The nanobody covered a patch of an XRE-family helix-turn-helix transcriptional regulator from Treponema, where helical segments and the loops between them presented a few nonpolar side chains among many charged and polar ones. All structures and binding outcomes here were computed rather than measured.

Target sequence: MNLRDVFIRNLKYYRKQKRLRQIDLAIELDKNPNYINSIENSKYFPSPETIEQIAHILQIDPMQLFNKEEPPIKDSSRTDTKTIKAQLENAILKSIGRAFEELS

Starting nanobody: QVQLQESGGGLVQPGGSLRLSCAASGSSIIGYYVGWYRQDPGKGRELVALITVGGKTWYAGSVKGRFTISRDNAKNTVYLEMSSLKPEDTAVYYCNAFLLYDDTDYESFWGQGTQVTVSS

In silico complex, binder last:
Amino acid sequence: MNLRDVFIRNLKYYRKQKRLRQIDLAIELDKNPNYINSIENSKYFPSPETIEQIAHILQIDPMQLFNKEEPPIKDSSRTDTKTIKAQLENAILKSIGRAFEELS
Amino acid sequence: QVQLQESGGGLVQPGGSLRLSCAASGSSIIGYYVGWYRQDPGKGRELVALITVGGKTWYAGSVKGRFTISRDNAKNTVYLEMSSLKPEDTAVYYCNAFLLYDDTDYESFWGQGTQVTVSS
């Protein structure tokens, strides 16, 4: 797994941990709304300065974005429960948003 | 599905101000990202301002400091306040509302547009 692939994998992980969509992180960086999408699709690699800004927003050490060890899924019983709960909450929020859209 | 109607365009002199409104109906705009785009004849649409679900804003460099996007979810409306208008701001302005389900799956809706003309 090359360095770019490690960075993209870790960026996706930490971004999703903060419940930030690609566009939300791009806006936090004061970048074009497609900026993070371009990075995560291997079309652009950010400068070291932007990587530090990304890490700051994600509240991580920049070196965590280059850690070749796959980011942990929480211990399997707790991770399964909390991950499933978070996924269900996100799906429920999307369904409420769609229902709200349809009713309004 | 949401339906969008822009209003507030018109003719204004250079240096003037306008307030555009994007009124949503059919569904609530809560949960949507909303962008204002503009289009010159024969060109593609340029994103000039965006407001996120959480109220964070983004502006294109050409309008930063002069335009302000805001949302009023209770009125189901998004606004674009334009000041210090220049002839190059002349365009049809469109609002676009979109809902992201994941990084690649989304729904989006466009208004019909409102003309802004900045001329002496």

Numbering ran sequentially along each chain, with no antibody scheme. The target's patch included Ile23, Ile27 and Pro33, with basic Arg15 and Arg21 and acidic Asp24, Glu28, Asp30 and Glu40 around them. Each mutant was made from, and compared with, the best design so far, called the incumbent.

## Mutant 1: W58M

Trp58, in the binder's CDR2, lay against the target's Ile27, Asn32 and Pro33 and hydrogen-bonded to the backbone of Lys31. Given W58M, predicted binding dropped sharply, and the starting design stayed.

The mutant could not be placed reliably on the target. Methionine is hydrophobic but has neither the broad ring nor the NH donor of tryptophan, so this site probably needed more than a nonpolar side chain.

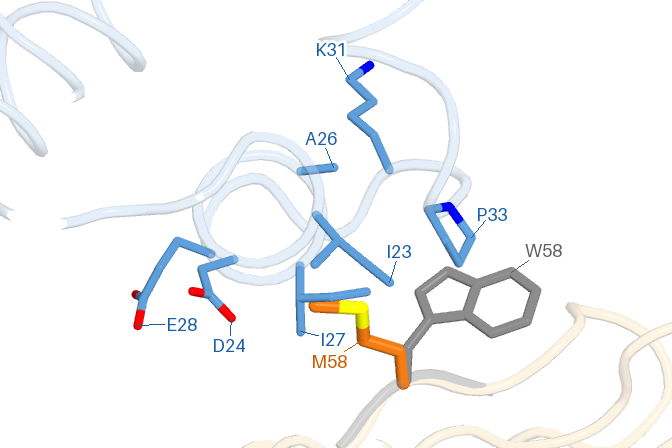
W58M laid onto the earlier pose, with the old side chain gray, the new one orange, and target residues including Ile27, Lys31 and Pro33 blue. Here and below, any dashes link polar atoms that lie close in one sampled model; some don't hold up in repeat predictions, and the text doesn't count them.

## Mutant 2: Y101E

The binder's Tyr101, in CDR3, rested on the target's Lys94, away from the main patch. Predicted affinity improved after Y101E, and this mutant became the incumbent.

The new glutamate found no lasting partner. The pose shifted, bringing the binder's Asp103 against the target's Arg21 and taking its Leu50 off Ile23 and Ile27. Giving up the outlying contact may have let CDR3 settle better, though the contacts did not clearly explain the gain.

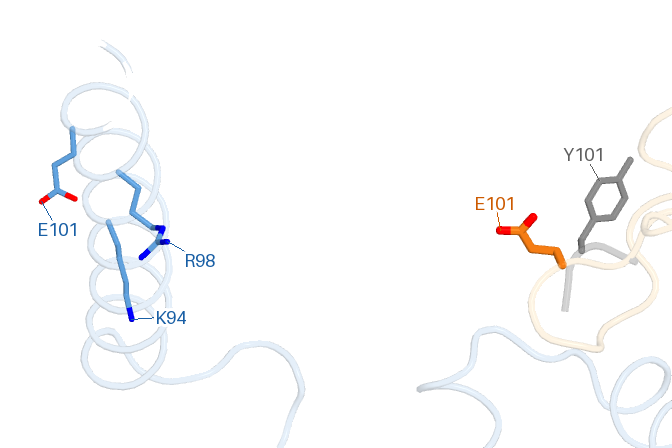
Y101E with the target's Lys94, Arg98 and Glu101.

## Mutant 3: G55S+K56R+L100Y

In the binder's CDR2, Gly55 had no steady contact, while Lys56 lay against the target's Glu28 and formed a salt bridge with it. In CDR3, Leu100 touched the target's Arg21 and Ile23 and made a backbone hydrogen bond to Arg21. G55S+K56R+L100Y was predicted to weaken binding and was dropped.

In a shifted pose, Ser55 stayed free and Arg56 kept the salt bridge. Tyr100 touched the same target residues as leucine had, but exchanged the backbone bond for a hydrogen bond to Gln22. The binder's Tyr33 gained a bond to Arg21, and its Asp103 moved off that arginine. No one substitution could be blamed from this mutant alone.

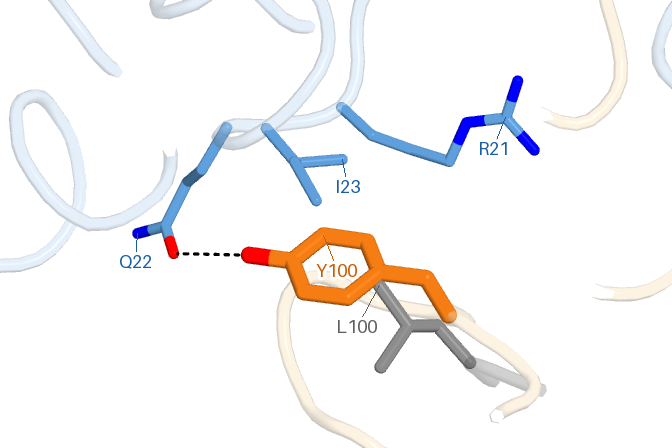
L100Y with the target's Arg21, Gln22 and Ile23, the old binder laid onto the new pose.

## Mutant 4: L100Y

This time Leu100, the binder's contact with Arg21 and Ile23, was changed by itself. With L100Y, modelled binding fell, and the incumbent held.

Tyr100 kept leucine's contacts, backbone bond included, and added packing and a hydrogen bond with the target's Gln22. The binder's Leu50 and Trp58 also gained contacts, but Asp103 again left Arg21. In this version of the loop, a ring reaching toward Gln22 may have disturbed Asp103. Extra contacts did not guarantee a better prediction.

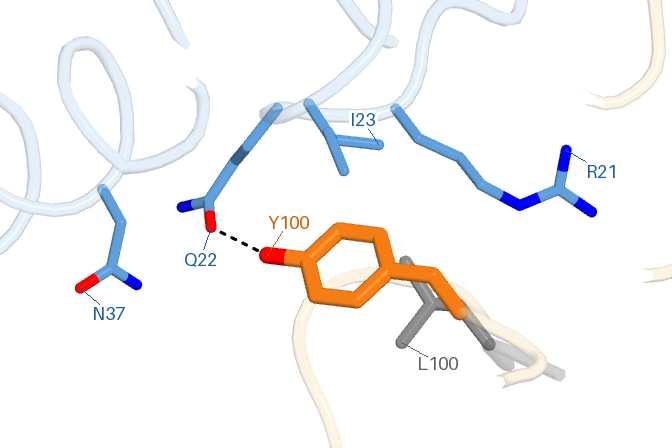
L100Y with the target's Arg21, Gln22, Ile23 and Asn37.

## Mutant 5: D103W

The binder's Asp103, in CDR3, formed a salt bridge with the target's Arg15, touched Arg21 and Gln22, and hydrogen-bonded to the Gln22 backbone. It also sat near the like-charged Glu40. Predicted affinity was greatly reduced after D103W, which was discarded.

No dependable pose emerged. Tryptophan removed the charge that paired with Arg15 and put a large ring in a polar site, and either change could have outweighed any relief from Glu40.

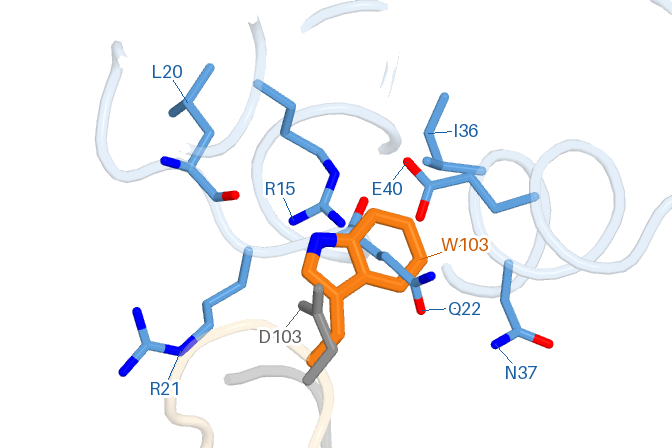
D103W laid onto the earlier pose, with target residues including Arg15, Gln22 and Glu40.

## Mutant 6: G55S+D102G+D105I

The binder's Gly55 and Asp105 had no regular partners, whereas its Asp102, in CDR3, formed a salt bridge with the target's Lys16. G55S+D102G+D105I strengthened predicted binding, and all three substitutions were carried forward.

Ser55 and Ile105 made no steady contact. Gly102 gave up the salt bridge and made a backbone hydrogen bond to the target's Arg21. The binder's Leu50 returned to Ile23 as Leu100 left it, and Asp103 drew away from Arg21 and Glu40. Glycine's flexibility may have allowed the new bond, but the credit belonged to the set.

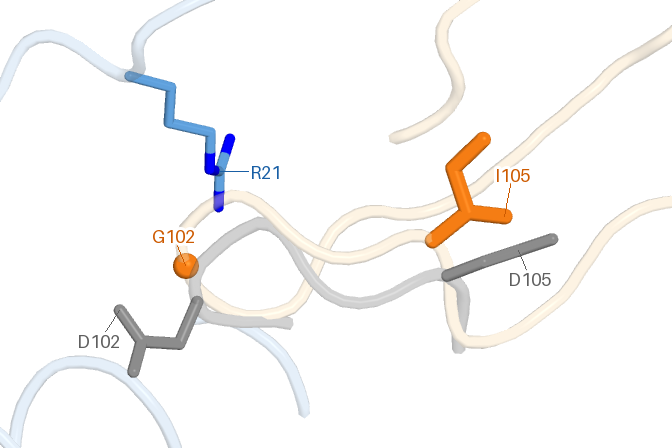
D102G and D105I with the target's Arg21, the old binder laid onto the new pose.

## Mutant 7: T57S+D103Q

Thr57, in the binder's CDR2, only grazed the target's Ile27, while Asp103 engaged Arg15 and Gln22. Given T57S+D103Q, computed binding dropped steeply, and neither substitution was kept.

Ser57 grazed Ile27 as before. Gln103 kept the bond to the Gln22 backbone and touched Arg21 and Gln22, but a neutral amide could not form the salt bridge with Arg15. That loss was the likeliest cause, though it was not isolated here.

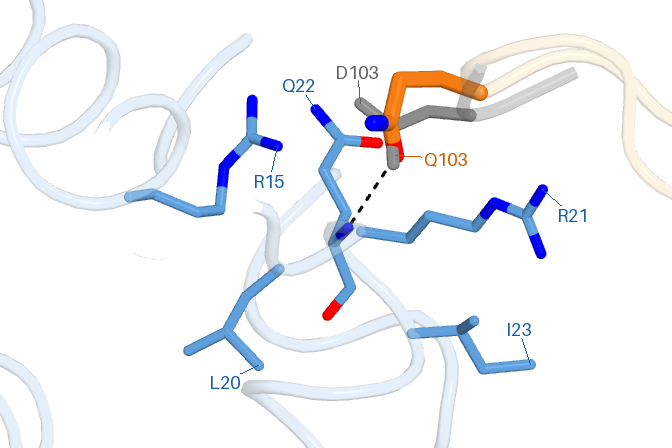
D103Q with target residues including Arg15, Arg21 and Gln22, the old binder laid onto the new pose.

## Mutant 8: F98N

The binder's Phe98, near the start of CDR3, pressed against the target's Ile23. Affinity after F98N was predicted to improve, making this the new incumbent.

Asn98 had no persistent contact, and the pose shifted. Removing the bulky ring may have let the nanobody seat itself better, but no new contact accounted for the gain.

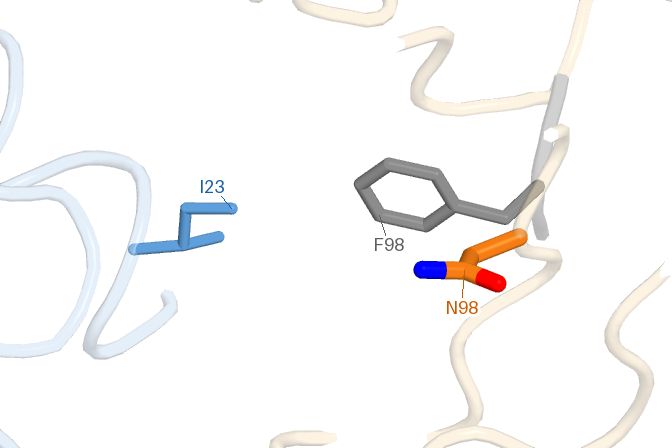
F98N with the target's Ile23.

## Mutant 9: L100P

The binder's Leu100 now lay against the target's Arg21 and hydrogen-bonded to it through its own backbone. L100P greatly weakened modelled binding and was set aside.

Pro100 still touched Arg21, but the hydrogen bond disappeared, as did the contact between the binder's Thr52 and the target's Ile27. Proline restricts the backbone and lacks an amide hydrogen, so it may have forced CDR3 into a less suitable shape.

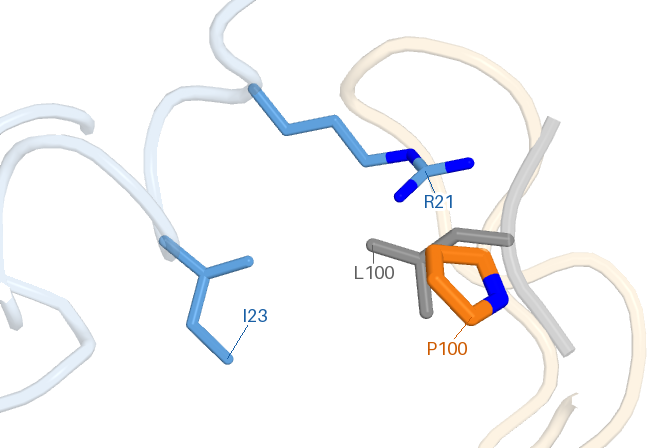
L100P with the target's Arg21 and Ile23.

## Mutant 10: Y33S+D103R

Tyr33, in the binder's CDR1, lay on the target's Ile23 and Asp24 and hydrogen-bonded to Arg21 and Asp24. Asp103 held Arg15 and Gln22 and was again near Glu40. With Y33S+D103R, predicted binding fell sharply, and the incumbent stayed.

The complex had no trustworthy pose. Serine was probably too short to replace tyrosine's ring and hydroxyl, while arginine would have faced the positive charge of Arg15. Either might have been enough.

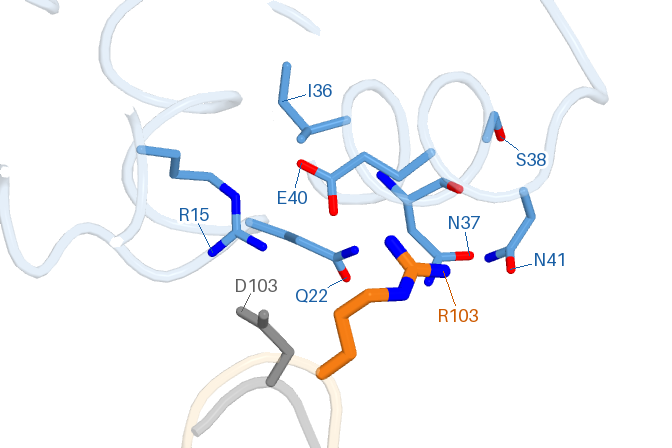
D103R laid onto the earlier pose, with target residues including Arg15, Gln22 and Glu40.

## Mutant 11: T57K+L100Q

The binder's Thr57 brushed the target's Ile27, and Leu100 supplied packing and a backbone bond at Arg21. Computed affinity was much reduced after T57K+L100Q, and the pair was rejected.

No convincing placement was found. Glutamine may have been too polar to lie along the hydrocarbon stem of Arg21, or the long, charged lysine may have unsettled CDR2. The two effects could not be separated.

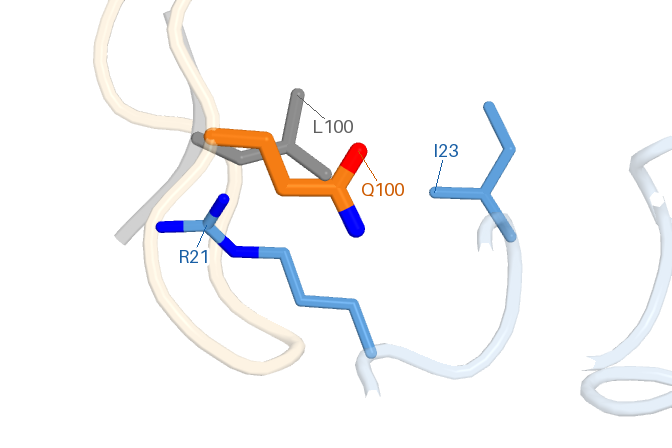
L100Q laid onto the earlier pose, with the target's Arg21 and Ile23.

## Mutant 12: T52S+L100Y

Thr52, in the binder's CDR2, rested on the target's Ile27, and Leu100 was still on Arg21. T52S+L100Y was predicted to strengthen binding, and this mutant took over as incumbent.

Ser52 only skimmed Asp24 and Ile27. Tyr100 lay on Arg21 and Ile23 without the backbone bond, and the binder's Trp58 gained contact with Asp30. Unlike in the earlier L100Y mutants, the tyrosine did not bond to Gln22. Positions 98, 102 and 105 had since changed, so the altered loop may have accommodated the ring better, although T52S could also have supplied the gain.

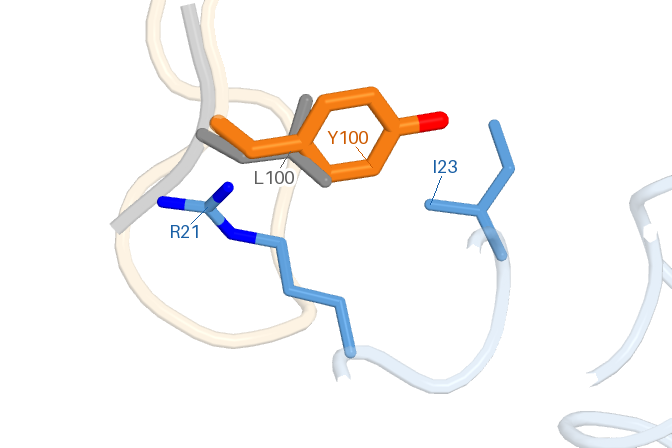
L100Y with the target's Arg21 and Ile23.

## Mutant 13: Y32F+V53P+K56R

The binder's Tyr32 in CDR1 and Val53 in CDR2 had no lasting target contacts, while Lys56 paired with the target's Glu28. Given Y32F+V53P+K56R, predicted binding stayed about level, and the incumbent was retained.

Phe32 and Pro53 remained off the target, and Arg56 preserved the salt bridge. Either basic side chain appeared able to serve Glu28.

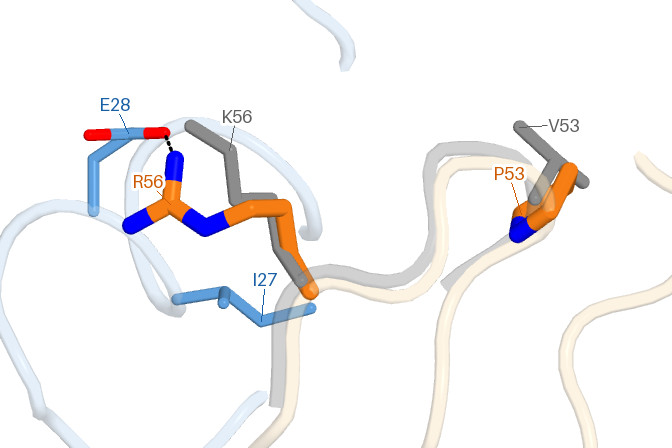
K56R and V53P with the target's Ile27 and Glu28.

## Mutant 14: D103N

The binder's Asp103 still paired with the target's Arg15 and bonded to the Gln22 backbone, close to Glu40. Modelled affinity was greatly reduced after D103N, so aspartate stayed.

Asn103 kept both the packing and the hydrogen bond at Gln22 but lost the salt bridge. Because asparagine is nearly the same size and shape as aspartate, this was the clearest evidence that the negative charge itself mattered.

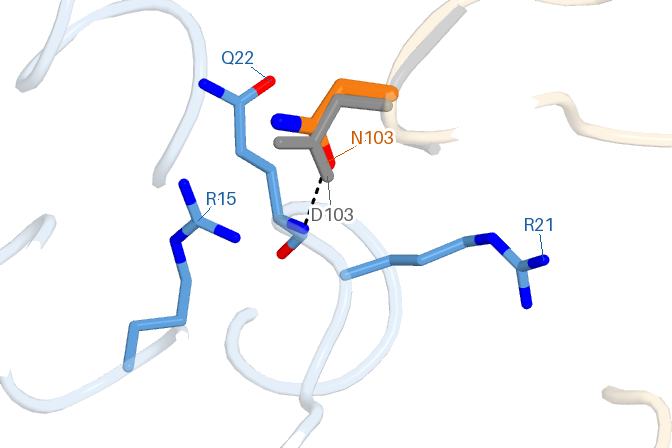
D103N with the target's Arg15, Arg21 and Gln22.

## Mutant 15: S52E

The binder's Ser52 made glancing contact with the target's Asp24 and Ile27. S52E weakened predicted binding and was not kept.

Glu52 brought a negative charge close to Asp24. The binder's Tyr33 stopped packing on that aspartate, although Lys56 gained packing on Glu28. Repulsion between the two carboxylates was the probable cause.

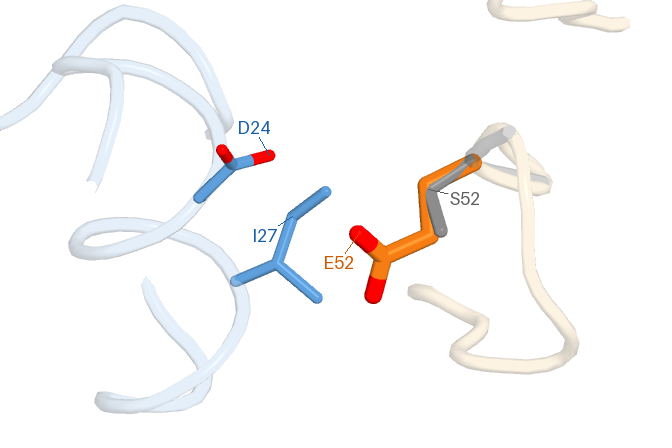
S52E with the target's Asp24 and Ile27, the old binder laid onto the new pose.

## Mutant 16: T57A

The binder's Thr57 had only marginal contact with the target's Ile27. With T57A, computed binding remained essentially level, and the incumbent stood.

Ala57 brushed Ile27 just as lightly, suggesting that the threonine side chain contributed little. This also made D103Q the more plausible culprit in T57S+D103Q.

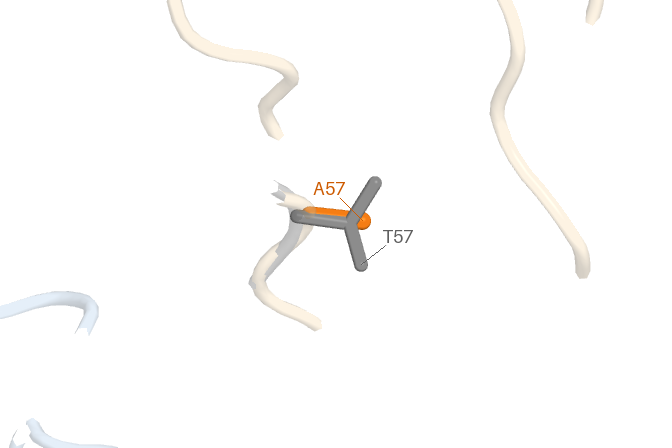
T57A with the old binder laid onto the new pose and no target residue near enough to be drawn.

## Mutant 17: K56R+Y100Q+D103Y

The binder's Lys56 paired with the target's Glu28, Tyr100 covered Arg21 and Ile23, and Asp103 held Arg15 and Gln22. Predicted affinity was far lower after K56R+Y100Q+D103Y, and the set was discarded.

The mutant had no reliable pose. Arg56 had been tolerated before, so suspicion fell on CDR3. Losing the charge at 103 was probably sufficient, and glutamine at 100 may have added to the damage.

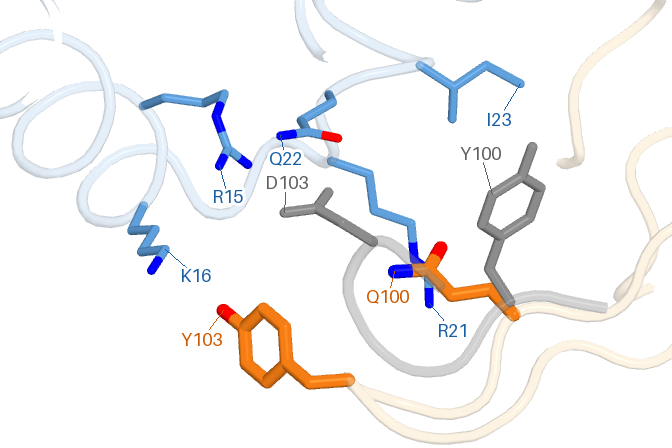
D103Y and Y100Q laid onto the earlier pose, with target residues including Arg15, Arg21, Gln22 and Ile23.

## What the predictions favored

The best design was mutant 12, which carried T52S+G55S+F98N+L100Y+Y101E+D102G+D105I. It had a confidently modelled interface and was predicted to bind far better than the starting nanobody.

Final sequence: QVQLQESGGGLVQPGGSLRLSCAASGSSIIGYYVGWYRQDPGKGRELVALISVGSKTWYAGSVKGRFTISRDNAKNTVYLEMSSLKPEDTAVYYCNANLYEGDTIYESFWGQGTQVTVSS

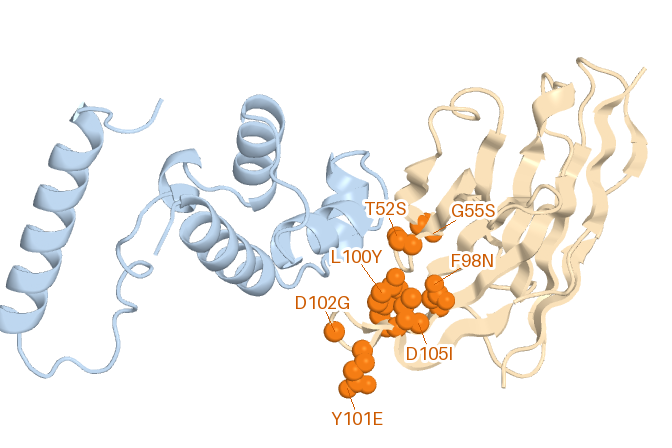
The final complex, with the target pale blue, the binder pale orange, and side chains that differ from the start as orange spheres.

The predictions favored aspartate at binder position 103, facing the target's Arg15 and Gln22, and tryptophan at 58, spread over the target's Asp30 to Pro33 loop. The binder's Tyr33 bonded to Arg21 and Asp24, while its Leu47 and Leu50, never varied, covered Pro33 and, in Leu50's case, Ile23 and Ile27. A basic residue at 56 suited Glu28, and the untested framework Lys64 paired with Asp30. Position 100 suited leucine or, in the later background, tyrosine against Arg21, with Gly102 adding a backbone bond there.

The models preferred Asn98 and Glu101 to the original aromatic residues and accepted a small side chain at 57. They argued against removing the negative charge at 103, putting methionine at 58 or proline at 100, and placing an acid at 52 beside the target's Asp24. Glutamine at 100, serine at 33 and lysine at 57 were also suspect, though each was tried only alongside other substitutions.